User: The target is a DsrE/DsrF-like family protein from Verrucomicrobiota.

Target sequence: MTLKHILLPLFALTLTAAEPEVIPIQVRENLRIVYQVTDDAQHEGVNKGLFYARKLINTYQKQGIDPGQVHLHLVYHGTGIAAVVNDEARKRLGVGAANPNGGILAELVRRGVQVELCENTMQQKGVKPTELMPGVKLVVGAFPRLIDLQLQGFAYIKFE

Starting minibinder: MKFTIANNPDKKYSEEEKKEILKIVKENADKFKRYDTELDDVYFLTFKGINEFVFFPKSEREKQ

Predicted structure:
């Protein structure tokens, strides 16, 4: 009977691959982020920049990060202007009859997100200041604003 | 009645203007776009040429 030496391989087989390590969020204070939003691409029926802005803030909140530590700017330019103008302006731009972003925009503005639009884009597209959605701020130019924020230490993500 | 306005951040409304906005919302709620967010009932309106979000915190509804 030569059955004495089989037990060790079975315990070695219980050494299955460990669960993948999840790297935690390491920067938890003064989180400075800028999204460049270049078009009106949508995810789940809203502008992609707005969708992922809300997802980011919700992720930080779930991780216990103080909302006052999160400084998020969205800089709109190019065809992205359609995401942040009223229904009349959207129709004139040929993008659709209704802006689908009213609810998510209201929520993000309430949560302190800075929604910014390139003034040159507004002028070149023939959009009036009175046609901007509530809370939208004008910036002199998208590239100078993106440079300004990045030189201040803002992390950068592009949406196209 | 408690509400907030997420307008242009530099716009400040007088107490009289805030009362006027509240009256407009109360009397015309069915005529405005409304958004049901997690924290607020939100109305989209134009007041004196400025587009506004008017936020009614859901936590305040239970105090009536």
């Amino acid at each position: 009977m030569t059955l004495k030496h089989i037990l060790l391989p079975l315990f070695a087989l219980t050494l299955t691959a460990a669960e993948p390590e999840v790297i935690p969020i390491q920067v938890r204070e003064n989180l400075r982020i800028v999204y460049q939003v270049t078009d009106d691409a949508q995810h789940e029926g809203v502008n992609k920049g707005l969708f992922y802005a809300r997802k980011l803030i919700n992720t930080y909140q779930k991780q216990g990060i103080d909302p006052g530590q999160v400084h998020l700017h969205l800089v709109y330019h190019g065809t992205g202007i359609a995401a942040v103008v009223n229904d009349e302006a959207r129709k004139r731009l040929g993008v659709g009859a209704a802006n689908p972003n009213g609810g998510i925009l209201a929520e993000l503005v309430r949560r302190g997100v800075q929604v910014e639009l390139c003034e040159n884009t507004m002028q070149q597209k023939g959009v009036k200041p009175t046609e901007l959605m509530p809370g939208v701020k004008l910036v002199v130019g998208a590239f100078p604003r993106l440079i300004d924020l990045q030189l201040q230490g803002f992390a950068y993500i592009k949406f196209e | 009645m408690k509400f907030t306005i997420a307008n242009n951040p530099d716009k400040k409304y007088s107490e009289e203007e805030k009362k006027e906005i509240l009256k407009i919302v109360k009397e015309n709620a069915d005529k405005f776009k409304r958004y049901d967010t997690e924290l607020d009932d939100v109305y989209f309106l134009t007041f004196k040429g400025i587009n506004e979000f008017v936020f009614f915190p859901k936590s305040e509804r239970e105090k009536q």

How does this design sit?

Reply: Every structure and outcome here is computed, not measured. The binder lays its sheet against a target helix and nearby loops. Binder Y35, V42, F53 and F55 cover the helix around target G102 to R110, while binder F44, N51 and F53 meet the loop at target P134. Binder D40 forms a salt bridge with target R110, and binder K33 with target D87. Residues numbered above 64 always belong to the target. I call the best design so far the template.

User: Does the A6K variant lose affinity for the target?

Reply: No, predicted affinity is about the same. Binder A6, on the first strand, only grazes target V109, P134 and G135. Lysine brings a positive charge near target R110, at no evident cost. The template keeps A6.

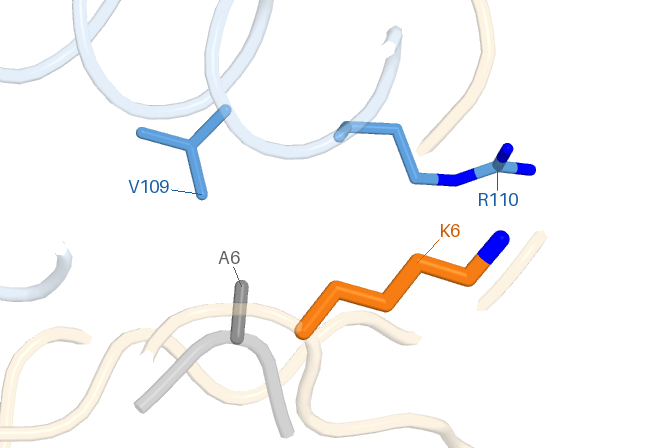
Binder mutation A6K beside target V109 and R110, with the old side chain gray, the new one orange and target residues blue. These views use one predicted model apiece and draw its polar contacts as dashes; the text follows the consensus of the predictions, so the two can differ.

User: Would you expect A6D with N51R to help engagement?

Reply: No, the pair should hinder it, and is dropped. In the template, binder N51 on the fourth strand hydrogen-bonds to the backbone of target T130 and L132 and rests against P134. The variant has no reliable pose, so its contacts are unknown and neither mutation can be singled out.

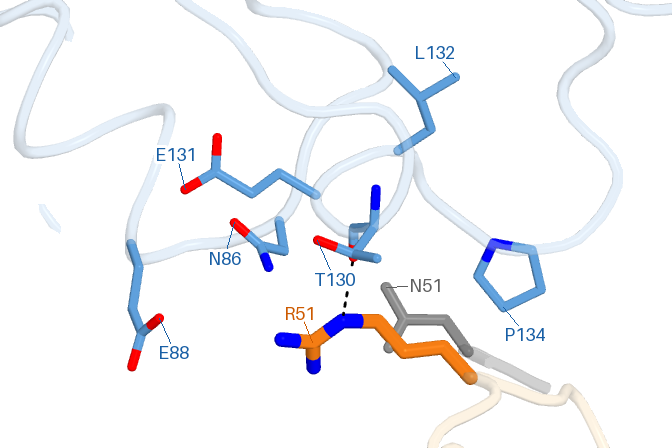
Binder mutation N51R with target T130, L132 and P134.

User: Should I expect Y35H with F53V to leave binding intact, or change it?

Reply: Change it, much for the worse in the prediction. Binder Y35, on the second strand, covers target G102 and G103, while F53, on the fourth, spans G102, L105, A106, M133 and P134. Shrinking both side chains plausibly uncovers this surface, though the model cannot place the variant with confidence. Both originals stay.

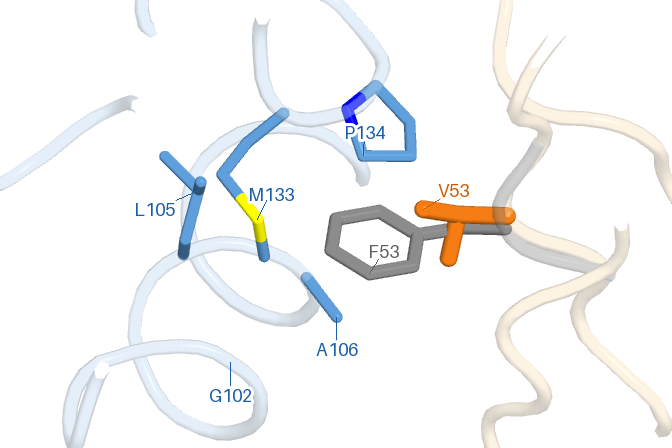
Binder mutation F53V, laid onto the template's pose, with target L105, A106 and P134.

User: Is it correct to say that N51P outperforms the template?

Reply: Correct, it is predicted to bind better and becomes the template. Proline gives up asparagine's hydrogen bonds to the target backbone and nestles against target T130. Its compact, rigid ring may suit this spot better than a polar group that must shed water to bind.

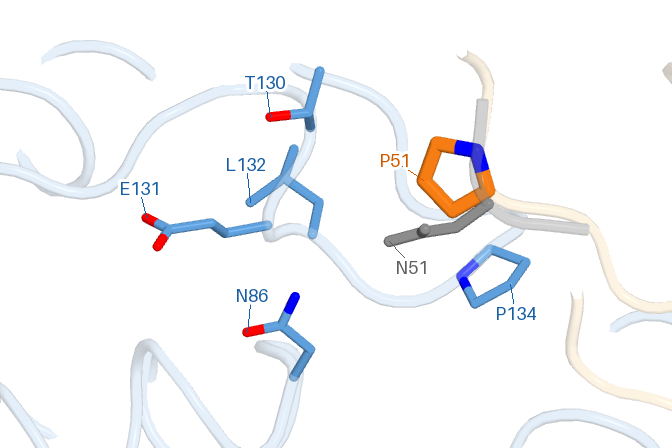
Binder mutation N51P near target T130, L132 and P134.

User: Give me a call on D40H: keep, cut, or indifferent?

Reply: Cut; predicted binding worsens sharply. Binder D40, on the third strand, lies against target R110 and pairs with its charge. Histidine has no negative charge to offer, which likely explains the loss, although no dependable pose emerges to confirm it.

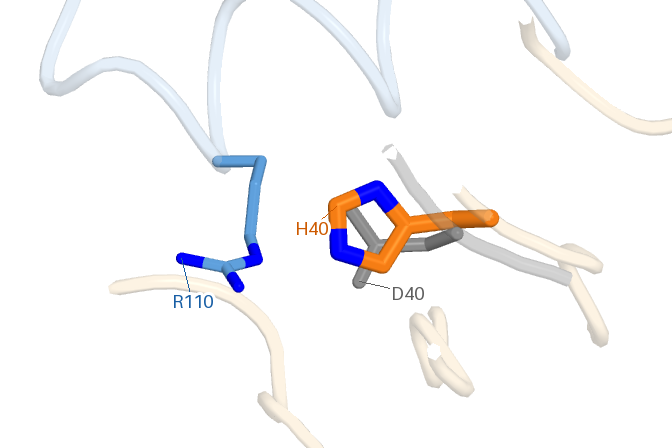
Binder mutation D40H, laid onto the template's pose, beside target R110.

User: Would P51S outcompete the template for the target?

Reply: No, it is predicted to lose. Serine touches target P134 instead of T130. Like asparagine, it is polar and more flexible than proline, which supports the inference that the ring is useful here. P51 stays.

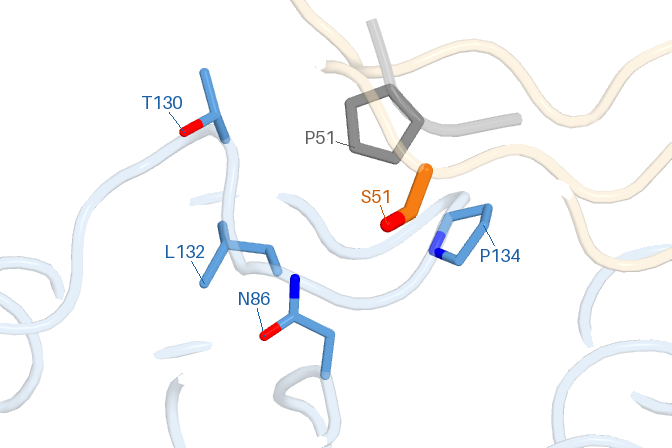
Binder mutation P51S near target T130 and P134.

User: Does the variant with T4I and F44Q lose affinity?

Reply: No, it gains predicted affinity, and both mutations enter the template. On the first strand, binder T4 has no consistent contact, whereas isoleucine just reaches target R110. On the third, Q44 lies against target M133 and P134 as phenylalanine does, while binder F53 loses touch with M133. These small shifts do not explain the gain or show which mutation supplies it.

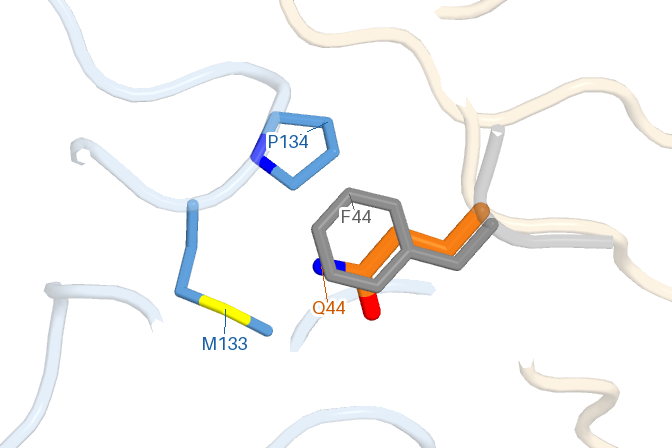
Binder mutation F44Q against target M133 and P134.

User: Would you expect A6P to help engagement?

Reply: No, modelled engagement seems unaffected. Binder A6 now only brushes target V109, and proline leans on R110 instead. An added contact need not bring a benefit, and the template keeps alanine.

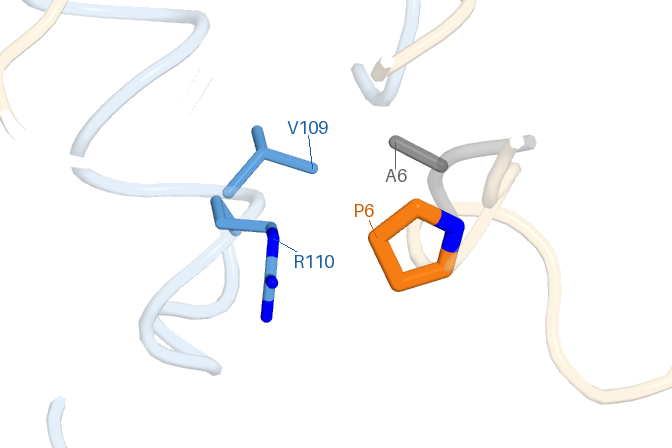
Binder mutation A6P near target V109 and R110.

User: Should I expect K33V with P51T to leave binding intact, or change it?

Reply: Change it, with a large predicted loss. Valine removes the salt bridge from the binder's loop to target D87. Threonine keeps proline's contact with target P134 but not with T130. The pose shifts: binder K31 takes over D87, binder P9 meets target R110 and hydrogen-bonds to it through the backbone, and binder Q44 leaves M133 and P134. The new contacts apparently fail to compensate. Either mutation could be responsible, and neither is kept.

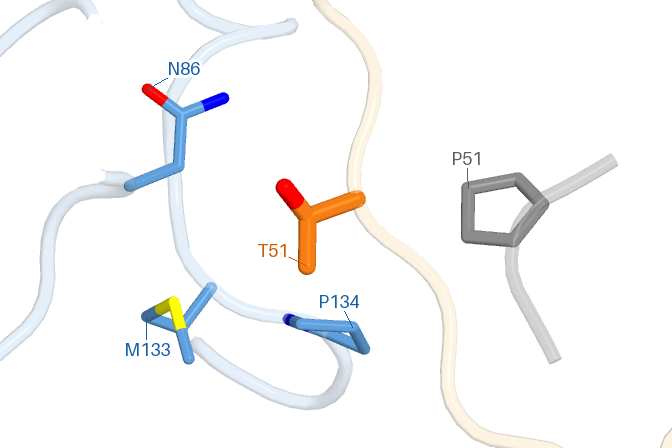
Binder mutation P51T, with the old binder laid onto the new pose, near target M133 and P134.

User: Is it correct to say that E52L outperforms the template?

Reply: Correct, the prediction improves, and L52 joins the template. Either side chain at this fourth-strand position only skims target P134. Elsewhere, binder I4 settles against target R110 and binder N8 gains a hydrogen bond to the backbone of V136. The benefit is probably indirect, perhaps because leucine steadies the sheet.

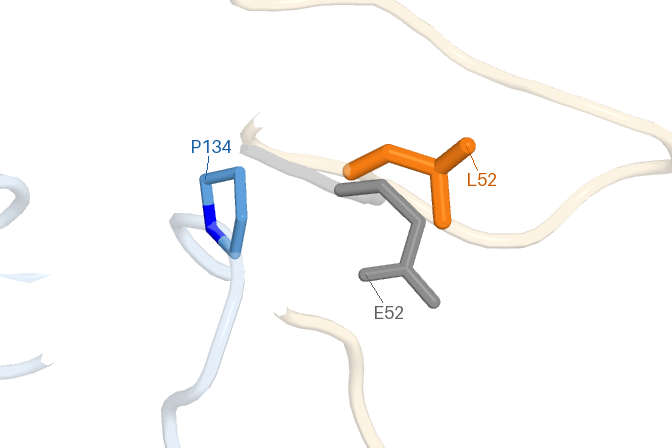
Binder mutation E52L near target P134.

User: Give me a call on F53A: keep, cut, or indifferent?

Reply: Cut; computed binding falls steeply. Binder F53 bridges target L105 and A106 on the helix and P134 on the loop. Alanine reaches only P134, and binder Q44 also loses M133. As a lone mutation, this points to the need for a large hydrophobic side chain between helix and loop.

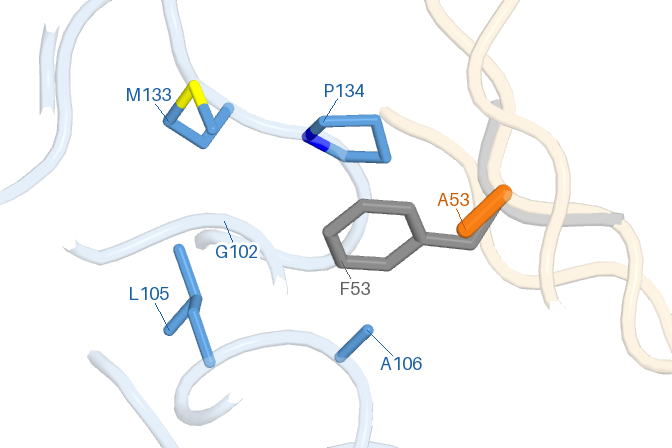
Binder mutation F53A facing target L105, A106 and P134.

User: Would N8S with F32L outcompete the template?

Reply: Plausibly not; the predictions look evenly matched. Binder N8, in a loop, touches target V136 and hydrogen-bonds to its backbone. Serine here makes only glancing contact from L132 to V136, with no apparent penalty. Binder loop position 32 has no lasting target contact as either residue. The template is unchanged.

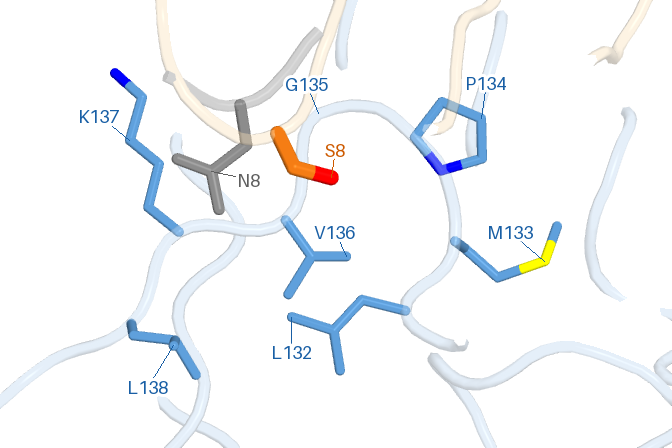
Binder mutation N8S beside the target stretch from L132 to L138.

User: Does the K18Q variant lose affinity?

Reply: No, predicted affinity is preserved. Position 18 lies on the binder's first helix, where neither lysine nor glutamine engages the target steadily, so removing the charge presumably matters little. K18 stays.

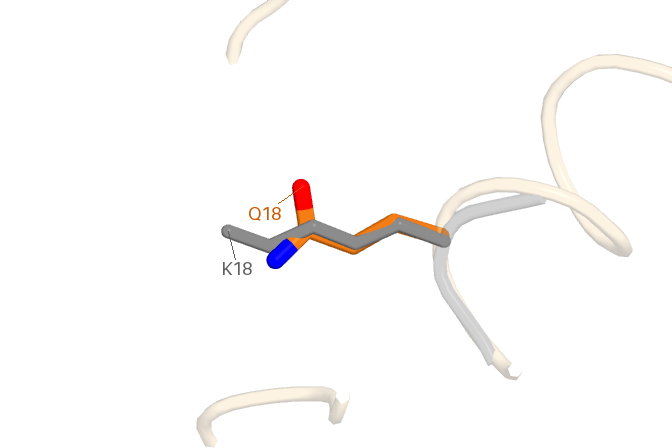
Binder mutation K18Q, with no target residue close enough to draw.

User: Would you expect F53I with P57N to help engagement?

Reply: No, they should hinder it severely, and both are dropped. Isoleucine is hydrophobic but lacks the broad ring that binder F53 lays over target L105, A106 and P134. Binder P57, on the same strand, merely grazes target R110. The F53A result makes position 53 the likelier cause, but the pose is uncertain and P57N may contribute.

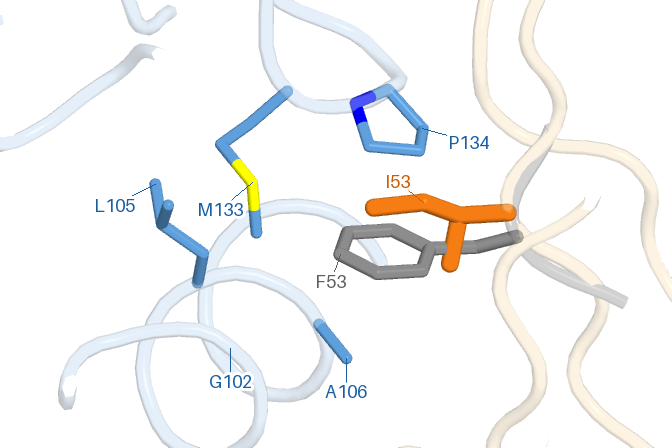
Binder mutation F53I, laid onto the template's pose, with target L105, A106 and P134.

User: Should I expect T37R with P57D to leave binding intact, or change it?

Reply: Change it, for the worse in the prediction, so neither is kept. Binder T37, in a loop, lightly touches target G103 and E107. Arginine forms a salt bridge with E107 but also approaches the like charge of R110. D57 turns a faint contact with R110 into another salt bridge, and binder E38 is no longer close to the like-charged E107. However, binder I4 and D40 stop packing against R110, which may outweigh those attractions.

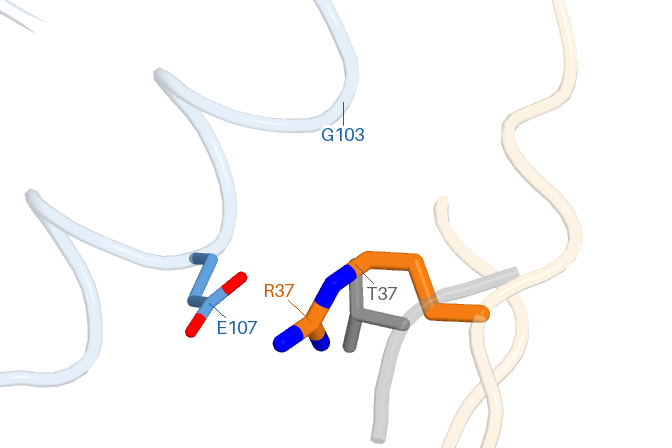
Binder mutation T37R near target G103 and E107.

User: Is it correct to say that N8S with R34H outperforms the template?

Reply: Incorrect; predicted performance is on par. Serine again trades the hydrogen bond to target V136 for light contact along the loop. Binder position 34, on the second strand, has no regular target partner as arginine or histidine. Neither mutation is carried forward.

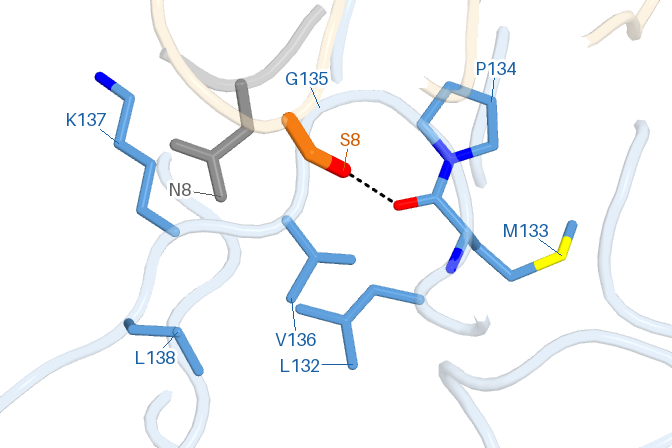
Binder mutation N8S along target residues L132 to L138.

User: Give me a call on N8S alone: keep, cut, or indifferent?

Reply: Indifferent; predicted binding is flat. Here serine rests on target G135 and keeps the hydrogen bond to the V136 backbone. The serine variants fare alike with or without that bond, suggesting it contributes little. N8 stays.

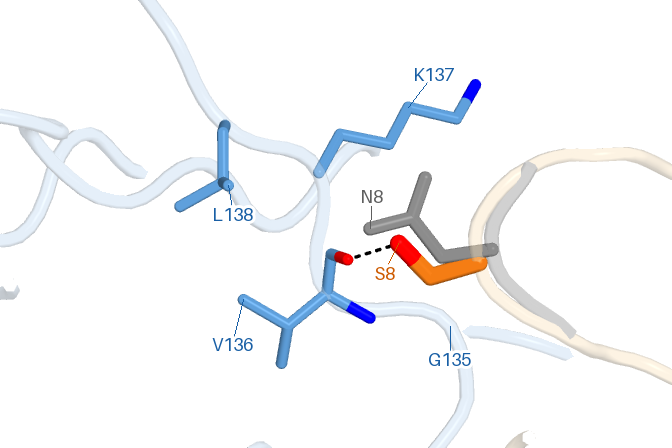
Binder mutation N8S near target G135 and V136.

User: Which design is best overall?

Reply: The template carrying T4I, F44Q, N51P and E52L. It is predicted to bind far better than the starting design, with a confidently modelled interface.

Final sequence: MKFIIANNPDKKYSEEEKKEILKIVKENADKFKRYDTELDDVYQLTFKGIPLFVFFPKSEREKQ

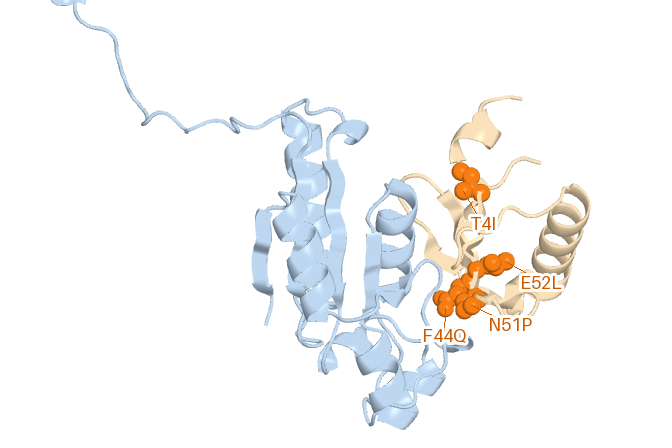
The final complex, with the target pale blue, the binder pale orange and side chains that differ from the start as orange spheres.

User: What does this target want from a binder?

Reply: The predictions favor a large aromatic side chain at binder position 53, over target L105, A106 and P134, and a negative charge at 40, against target R110. They prefer proline at 51, beside target T130 and P134, to asparagine or serine. Leucine at 52 helps, probably indirectly, and I4 with Q44 is favored as a pair.

Binder Y35, V42 and F55 cover the target helix, while binder K33 and D10 pair with target D87 and K137, though none is tested alone. Positions 6, 8, 18, 32 and 34 show some tolerance. The predictions argue against shrinking F53, removing the charge at D40, or adding salt bridges at the expense of the packing around target R110.